Researcher: The target is a DUF1416 domain-containing protein from Actinomycetes, with this sequence: MITGRVVDSSGATVGGAFVRLLDSSDEFTAEVVASATGDFRFFAAPGAWKVRALSSAGNGDAVVTPSGAGLHEVDIKVA

The starting antibody Fv, numbered sequentially along each chain, is: VH: QVQLQQSGAELVKPGASVKLSCKASGYTFIIYEIYWVKQRPGQGLEWIGEIYPIFGNTNFNEKFKSKATLTVDKSSSTAYMQLSSLTSEDSAVYYCTRGGRRDYWGQGTLVTVSA VL: DIQMTQSPASLSVSVGETVTITCRASENILNFFAWYQQKQGKSPQLLVYAGSNLLDGVPSRFSGSGSGTQYSLKINSLQSEDFGSYYCQHKLKYPYTFGGGTKLEIK

Co-folded model of the target and the binder:
């Protein structure tokens, strides 16, 4: 499971962002709307993923490479 | 089905600006980013930058950040790139393209900067 | 910026030959990688995505391989319609740079 929060440049949480899980083919596999506190989560197989957040406060992404079962945390800074 | 139709060739003078258009059809415009690519005659491809239509967020190759301005008109499903302070180095074919696994490309717009 | 070093810059080959084009990334790009073909006077077209996956409709004589920092495009039994330019691109992080290109010419 990939989990995290969307935050701005000051570290404040950004709610309501559109968060996409992208595989290495540049195709989005899933999209969720982050919670009011900026929380998101995806179920993802092991491998390389890009998590991308889009909001009126900006956009950002991060790469995460879950190697197995469990929680894999990644925060996304939007600017 | 997906189609990106670009505006026609431009012949412009040094120091001027030009605004190129890219009209999208065959998909929901706000779902995918549009990015722009430069190709000088006989040269390779350069990624200029991208725009996400839903909020207008842009990301640029630093090389082009002061040269190019990207905008969209969501009501007409059209992306625009304005090139400013034109020089001979800006003479090129400019492509728009859509992201996702199956990249779709416009036909290109030739810009010729000539005194 | 991630640099994409593509080689060779040009090849002069005959129909029926096998060719290999390579791209080296300056850092691991985790298969966020594609190959494009550009025929004379046309827009680029996607051939291979995610390192090794052929786009539907691409002839099976094309194959992509590699991982990490090194990726290759192989064309078996070259056909006359395969002449043109080839470009690699990464899409891991901004800017999404292209390789310098390979011009494939008829000998």
């Amino acid at each position: 499971m990939i989990t995290g929060r969307v935050v701005d440049s000051s570290g404040a949480t950004v709610g309501g962002a559109f968060v996409r899980l992208l595989d290495s083919s540049d195709e989005f596999t899933a999209e969720v709307v982050a919670s009011a506190t900026g929380d998101f989560r995806f179920f993802a197989a092991p491998g390389a993923w890009k998590v991308r957040a889009l909001s009126s406060a900006g956009n950002g992404d991060a790469v995460v490479t879950p190697s197995g079962a469990g929680l894999h945390e990644v925060d996304i800074k939007v600017a | 089905q997906v189609q990106l139709q670009q505006s026609g060739a431009e012949l412009v003078k040094p120091g001027a600006s030009v605004k190129l258009s890219c009209k999208a059809s065959g998909y929901t415009f706000i779902i995918y980013e549009i990015y722009w690519v430069k190709q000088r005659p006989g040269q390779g491809l350069e990624w200029i930058g991208e725009i996400y239509p839903i909020f207008g967020n842009t990301n640029f190759n630093e090389k082009f950040k002061s040269k190019a301005t990207l905008t969209v008109d969501k009501s007409s499903s059209t992306a625009y790139m304005q090139l400013s302070s034109l020089t001979s180095e800006d003479s090129a074919v400019y492509y728009c393209t859509r992201g996702g696994r199956r990249d779709y490309w416009g036909q290109g717009t030739l810009v010729t900067v000539s005194a | 910026d991630i640099q994409m070093t593509q080689s060779p810059a040009s090849l002069s080959v005959s129909v029926g030959e096998t060719v290999t084009i390579t791209c080296r990334a300056s850092e691991n790009i985790l298969n966020f990688f594609a190959w494009y073909q550009q025929k004379q006077g046309k827009s680029p077209q996607l051939l291979v995505y995610a390192g090794s996956n052929l786009l539907d409709g691409v002839p099976s004589r094309f194959s992509g391989s590699g991982s990490g920092t090194q990726y290759s495009l192989k064309i078996n039994s070259l056909q006359s319609e395969d002449f043109g330019s080839y470009y690699c691109q990464h899409k891991l992080k901004y800017p999404y740079t292209f390789g310098g290109g390979t011009k494939l010419e008829i000998k």

Modeller: All structures and binding outcomes here are computed predictions, not measurements.

Researcher: Does heavy-chain p.Tyr52Ile bind better or worse than the starting design?

Modeller: Better; predicted binding improves, and this becomes the parent sequence. Isoleucine rests against target Arg52 and Leu54, as tyrosine does. The smaller side chain may let its neighbours settle: heavy-chain Glu50 gains a salt bridge to target Arg52, and the backbones of heavy-chain Ile30 and Gly100 gain hydrogen bonds to target Arg20 and Asp26, respectively.

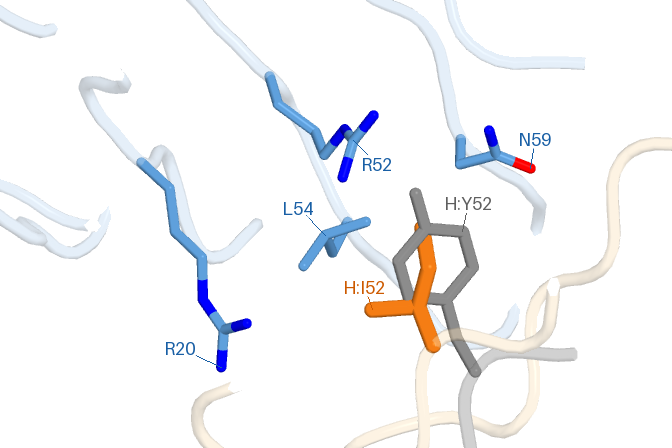
Heavy-chain p.Tyr52Ile, old side chain gray and new orange, with target Arg20, Arg52, Leu54 and Asn59 in blue. Each close-up shows one of several predicted models, with close polar atoms joined by dashes; some don't hold up in repeat predictions, and the text doesn't count them.

Researcher: Does heavy-chain p.Asn57Pro with light-chain p.Leu92Ile weaken the interaction?

Modeller: Yes, the predicted interaction is far weaker. Proline, which cannot donate a hydrogen bond, loses asparagine's bond to the target Ser55 backbone. Isoleucine still touches target Val63 but loses a backbone bond to target Lys50. Either mutation could be responsible.

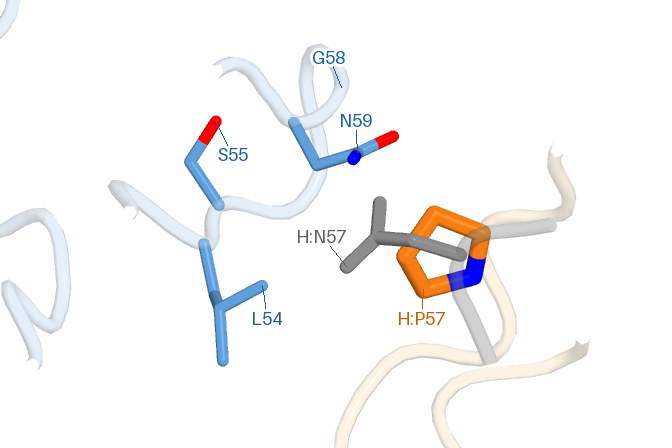
Heavy-chain p.Asn57Pro with target Leu54, Ser55, Gly58 and Asn59.

Researcher: Is heavy-chain p.Glu50Tyr/p.Arg101Ser with light-chain p.Phe32Leu/p.Tyr94Phe the better binder?

Modeller: No, it is predicted to be far worse, with no reliable bound structure. In the parent sequence, heavy-chain Glu50 and light-chain Tyr94 both bond to target Arg52, heavy-chain Arg101 lies against target Ser25 and Glu27, and light-chain Phe32 covers a patch around target Trp49. The trial cannot separate these changes.

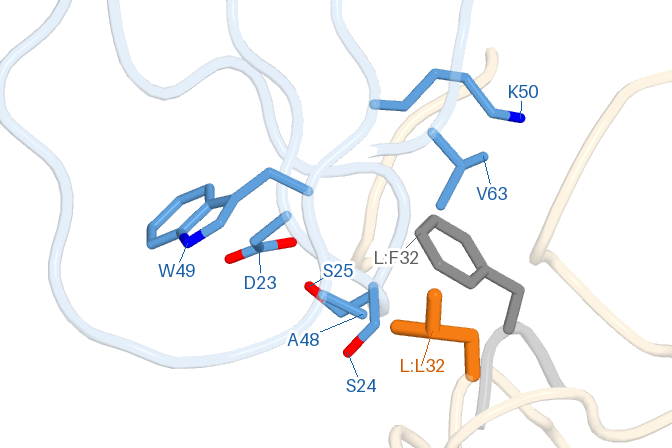
Light-chain p.Phe32Leu, laid onto the earlier pose, with target Ser24, Ala48, Trp49 and Lys50.

Researcher: Does heavy-chain p.Gly100Tyr with light-chain p.Leu92Trp weaken or strengthen the grip?

Modeller: It greatly weakens the modelled grip. Tyrosine reaches target Arg20, Leu22 and Phe28 but gives up glycine's backbone hydrogen bonds to target Asp26. Tryptophan keeps leucine's contacts with target Lys50 and Val63, though that does not show it is harmless.

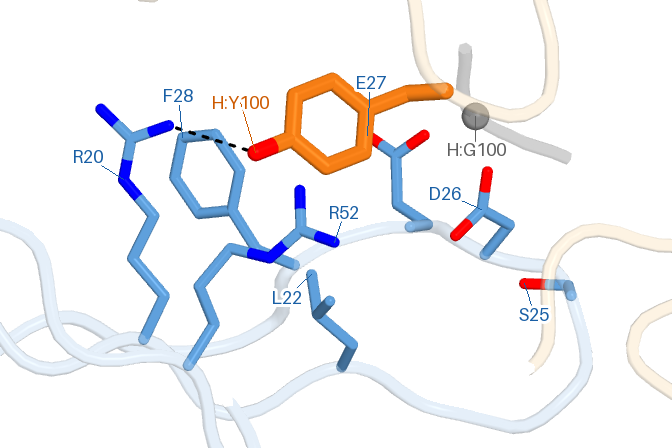
Heavy-chain p.Gly100Tyr with target Arg20, Leu22, Asp26 and Phe28.

Researcher: I'm deciding whether to order heavy-chain p.Asn57Ser/p.Gly100Tyr. Does it bind better or worse than the parent sequence?

Modeller: Worse; predicted binding drops sharply. Tyrosine makes the same trade, while serine hydrogen-bonds to target Asn59 in place of the Ser55 backbone. Heavy-chain Ile30 and Tyr32 also lose their bonds to target Arg20 and Glu27.

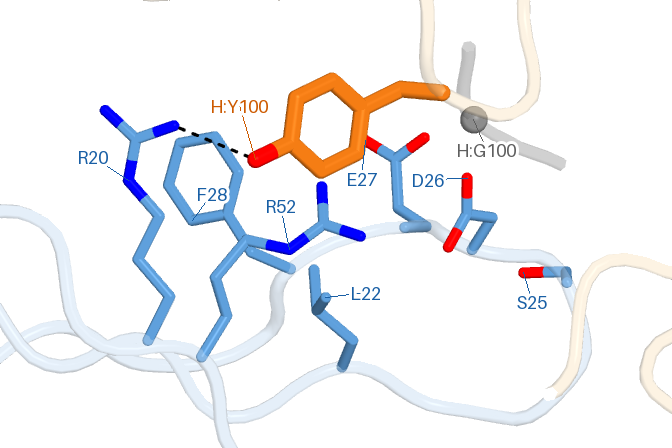
Heavy-chain p.Gly100Tyr with target Arg20, Leu22, Asp26, Glu27 and Phe28.

Researcher: Does light-chain p.Leu92Trp alone weaken the interaction?

Modeller: Yes, the computed interaction weakens greatly. Like leucine, tryptophan touches target Val63 and bonds through its backbone to target Lys50, so the contacts do not explain the drop.

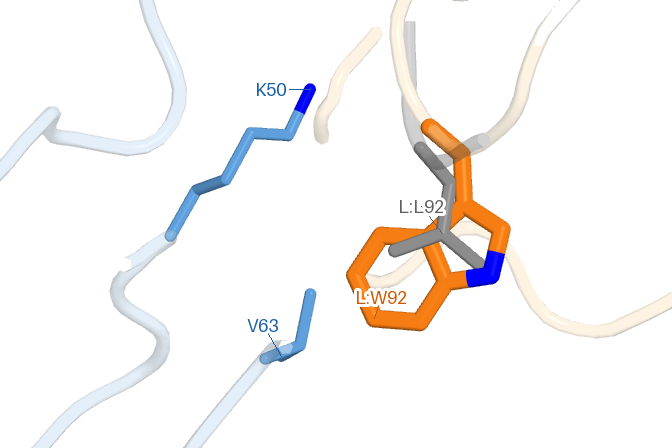
Light-chain p.Leu92Trp with target Lys50 and Val63.

Researcher: Is heavy-chain p.Asn57Ser alone predicted to be the better binder?

Modeller: No, it is predicted to be much worse. Serine stays against target Asn59 but loses the bond to the target Ser55 backbone, perhaps being too short to reach it in this pose. The first heavy-chain loop also loses contacts with target Arg20, Glu27 and Phe28.

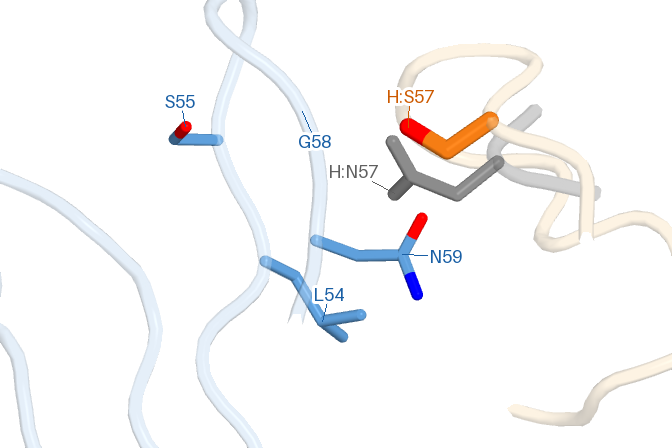
Heavy-chain p.Asn57Ser with target Leu54, Ser55, Gly58 and Asn59.

Researcher: Does heavy-chain p.Ile52Tyr/p.Asn57Ser loosen or tighten the grip?

Modeller: It loosens the predicted grip. The restored tyrosine hydrogen-bonds to target Arg52 and serine to target Asn59, but the Ser55 bond goes, along with the neighbouring bonds gained in the first trial. The drop is smaller than with serine alone, suggesting that serine is better tolerated beside tyrosine.

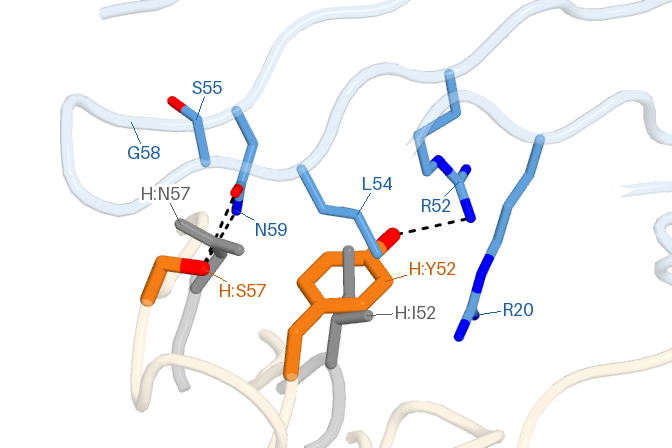
Heavy-chain p.Ile52Tyr/p.Asn57Ser with target Arg52, Leu54, Ser55 and Asn59.

Researcher: Would heavy-chain p.Ile31Arg/p.Ile54Gly bind better or worse?

Modeller: Worse; predicted binding drops. Arginine keeps the contact with target Phe28 but loses the backbone bond to target Arg20, a like charge. Glycine has no side chain to replace isoleucine against target Phe18. Both losses plausibly matter, but neither is isolated.

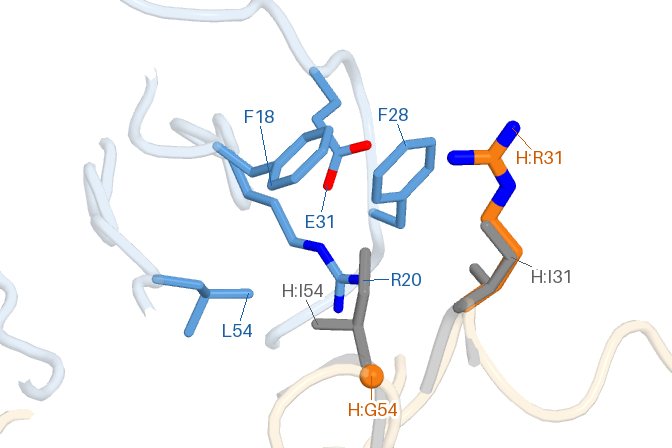
Heavy-chain p.Ile31Arg/p.Ile54Gly with target Phe18, Arg20 and Phe28.

Researcher: Does heavy-chain p.Gly100Tyr by itself weaken the interaction?

Modeller: Yes, it weakens the modelled interaction. Tyrosine bonds to target Arg20 and leans on Leu22 and Asp26, but glycine's backbone bonds to Asp26 disappear, as do the bonds from heavy-chain Ile30 and Tyr32. In this setting, the ring seems to displace more than it contributes.

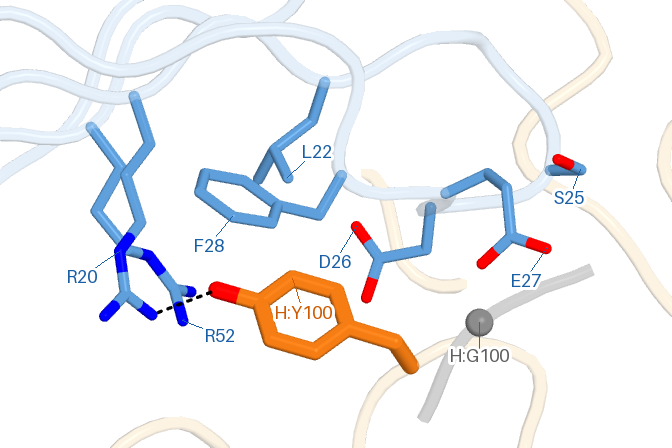
Heavy-chain p.Gly100Tyr with target Arg20, Leu22, Asp26 and Glu27.

Researcher: Is light-chain p.Leu30Tyr the better binder here?

Modeller: No, it is predicted to be worse. Leucine only grazes the target, whereas tyrosine sits against target Ala48, Val63 and Thr65. However, heavy-chain contacts with target Arg20, Glu27 and Arg52 are lost, so filling this edge may shift the antibody at the other chain's expense.

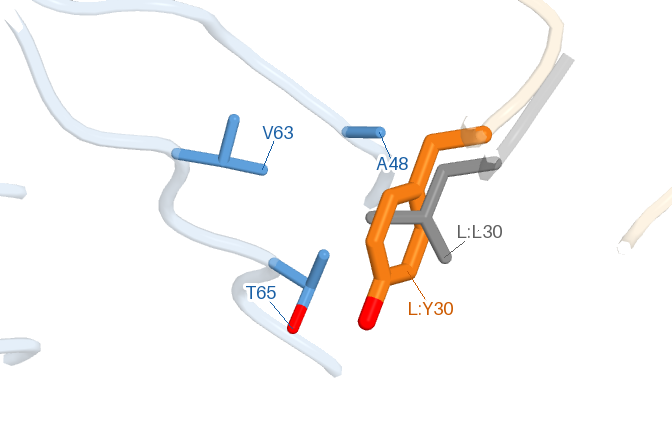
Light-chain p.Leu30Tyr with target Ala48, Val63 and Thr65.

Researcher: Does heavy-chain p.Asn57Ser with light-chain p.Tyr96Ile weaken or strengthen the hold?

Modeller: It severely weakens the predicted hold, and the bound arrangement is too uncertain to interpret. Serine is already costly alone, and isoleucine lacks the hydroxyl with which light-chain Tyr96 can bond to target Lys50 and Arg52. Its own share of the loss is unknown.

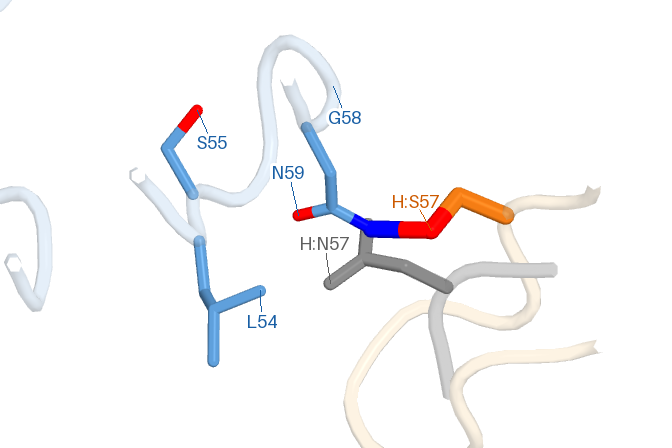
Heavy-chain p.Asn57Ser with target Leu54, Ser55, Gly58 and Asn59.

Researcher: If I order heavy-chain p.Asn57Tyr, should I expect better or worse binding?

Modeller: Worse; predicted binding falls steeply. Tyrosine keeps the bond to the target Ser55 backbone and adds one to target Gly58, while heavy-chain Asn59 loses its bond to target Asn59. Reaching Ser55 is apparently not enough; the side chain may also need to be compact.

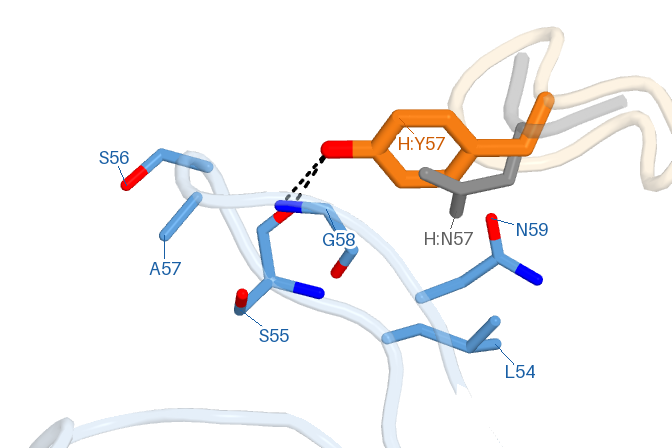
Heavy-chain p.Asn57Tyr with target Ser55, Gly58 and Asn59.

Researcher: Does heavy-chain p.Gly99Asp/p.Gly100Asn weaken the interaction?

Modeller: Yes, by a large predicted margin. Aspartate replaces a glycine that only brushes target Asp26, bringing two negative charges close. Asparagine loses the other glycine's backbone bonds to that residue and scarcely meets the target. Repulsion and lost bonding may both contribute.

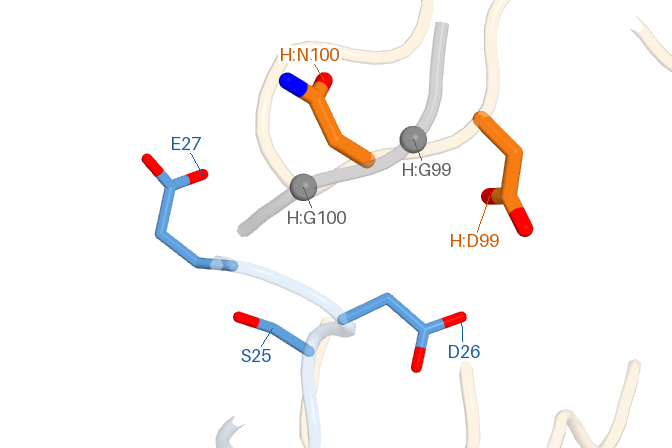
Heavy-chain p.Gly99Asp/p.Gly100Asn with target Ser25, Asp26 and Glu27.

Researcher: Is heavy-chain p.Ile52Tyr/p.Asn57Ser/p.Gly100Tyr with light-chain p.Tyr94Leu the better binder?

Modeller: Yes, it is predicted to be better, and all four mutations enter the parent sequence. Light-chain Leu94 gives up tyrosine's hydrogen bond to target Arg52, settles against target Gly60 and Asp61, and bonds to Asp61 through its backbone.

Heavy-chain Tyr52 now meets target Phe18 and Leu54 and bonds to Arg20. Heavy-chain Ser57 bonds to both target Asn59 and the Ser55 backbone. Heavy-chain Tyr100 again covers target Leu22, Asp26 and Phe28 and bonds to Arg20, which also gains a salt bridge from heavy-chain Glu33.

The antibody appears to reseat itself, accommodating mutations that are unfavorable in earlier trials. Light-chain Leu94 is the only new ingredient, but neither it nor the heavy-chain trio is tried separately, so the credit belongs to the combination.

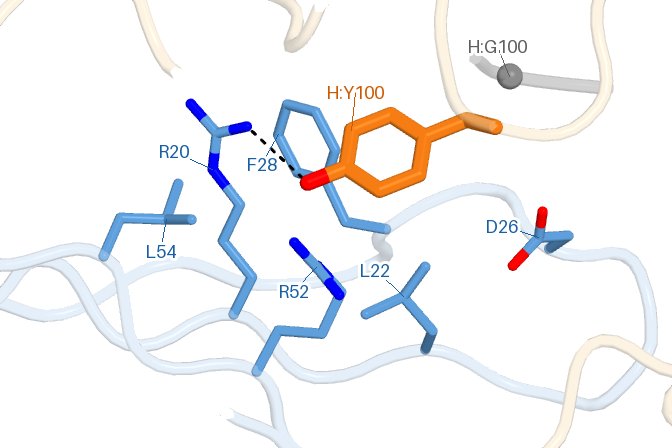
Heavy-chain p.Gly100Tyr, the old binder laid onto the new pose, with target Arg20, Leu22, Asp26 and Phe28.

Researcher: Does light-chain p.Leu92Trp/p.Lys93Tyr weaken or strengthen the grip?

Modeller: It strengthens the predicted grip, and both mutations are kept. In the new parent sequence, light-chain Leu92 touches only target Val63, while tryptophan extends to Ala48 and Trp49 as well. Tyrosine replaces a lysine that skims target Asp61 and adds contact with target Val63. Aromatic rings plausibly suit this nonpolar patch. Since the same tryptophan is very costly earlier, its value may depend on the altered pose, the adjacent tyrosine or both.

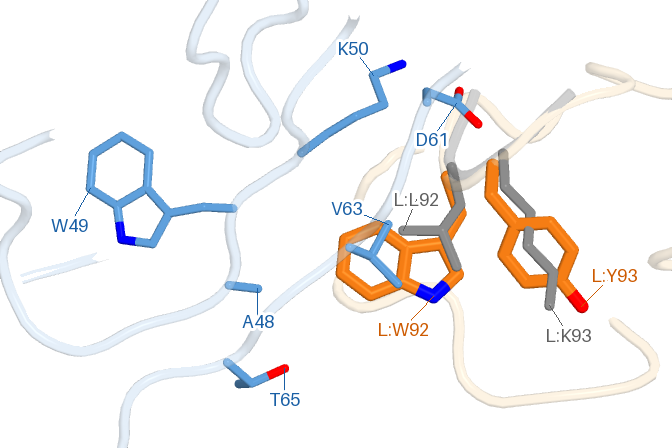
Light-chain p.Leu92Trp/p.Lys93Tyr with target Ala48, Trp49, Asp61 and Val63.

Researcher: Which design is best overall?

Modeller: That one, which is predicted to bind far better than the start. It carries heavy-chain p.Asn57Ser/p.Gly100Tyr and light-chain p.Leu92Trp/p.Lys93Tyr/p.Tyr94Leu, with heavy-chain Tyr52 restored. Its sequence is: VH: QVQLQQSGAELVKPGASVKLSCKASGYTFIIYEIYWVKQRPGQGLEWIGEIYPIFGSTNFNEKFKSKATLTVDKSSSTAYMQLSSLTSEDSAVYYCTRGYRRDYWGQGTLVTVSA VL: DIQMTQSPASLSVSVGETVTITCRASENILNFFAWYQQKQGKSPQLLVYAGSNLLDGVPSRFSGSGSGTQYSLKINSLQSEDFGSYYCQHKWYLPYTFGGGTKLEIK

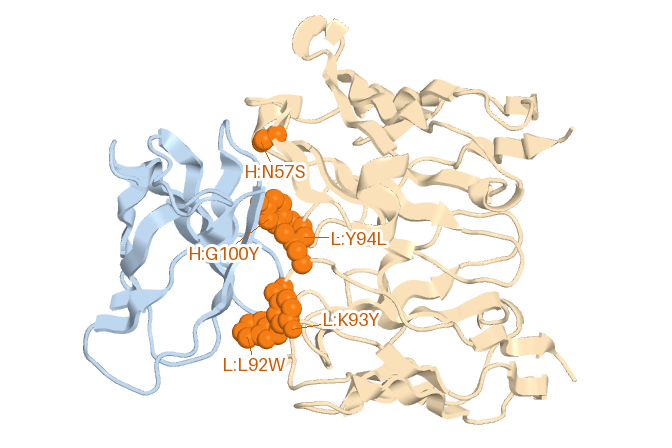
The final complex, target pale blue and binder pale orange, with side chains that differ from the start as orange spheres.

Researcher: What does this target want from a binder?

Modeller: The predictions favor complementary partners for its charges. Heavy-chain Glu33 pairs with target Arg20 and Arg52, heavy-chain Glu50 with target Arg52, and light-chain Lys91 with target Asp26. Light-chain Tyr96 hydrogen-bonds to target Lys50, Arg52 and Asp61.

They also favor aromatic or aliphatic cover for its nonpolar patches: heavy-chain Tyr52, Ile54 and Phe55 around target Phe18 and Leu54, heavy-chain Ile31 and Tyr100 around target Leu22 and Phe28, and light-chain Phe32, Trp92 and Tyr93 around target Ala48, Trp49 and Val63. Heavy-chain position 57 does best with a compact polar residue that reaches the target Ser55 backbone.

They disfavor tyrosine at heavy-chain 57 or light-chain 30. Less certainly, because those mutations come in groups, they argue against proline at heavy-chain 57, an acid beside target Asp26, or uncovering target Phe18. Above all, they favor residues that fit together: heavy-chain Ser57, heavy-chain Tyr100 and light-chain Trp92 each lower predicted binding alone, yet all belong to the best design, alongside heavy-chain Tyr52 and light-chain Leu94.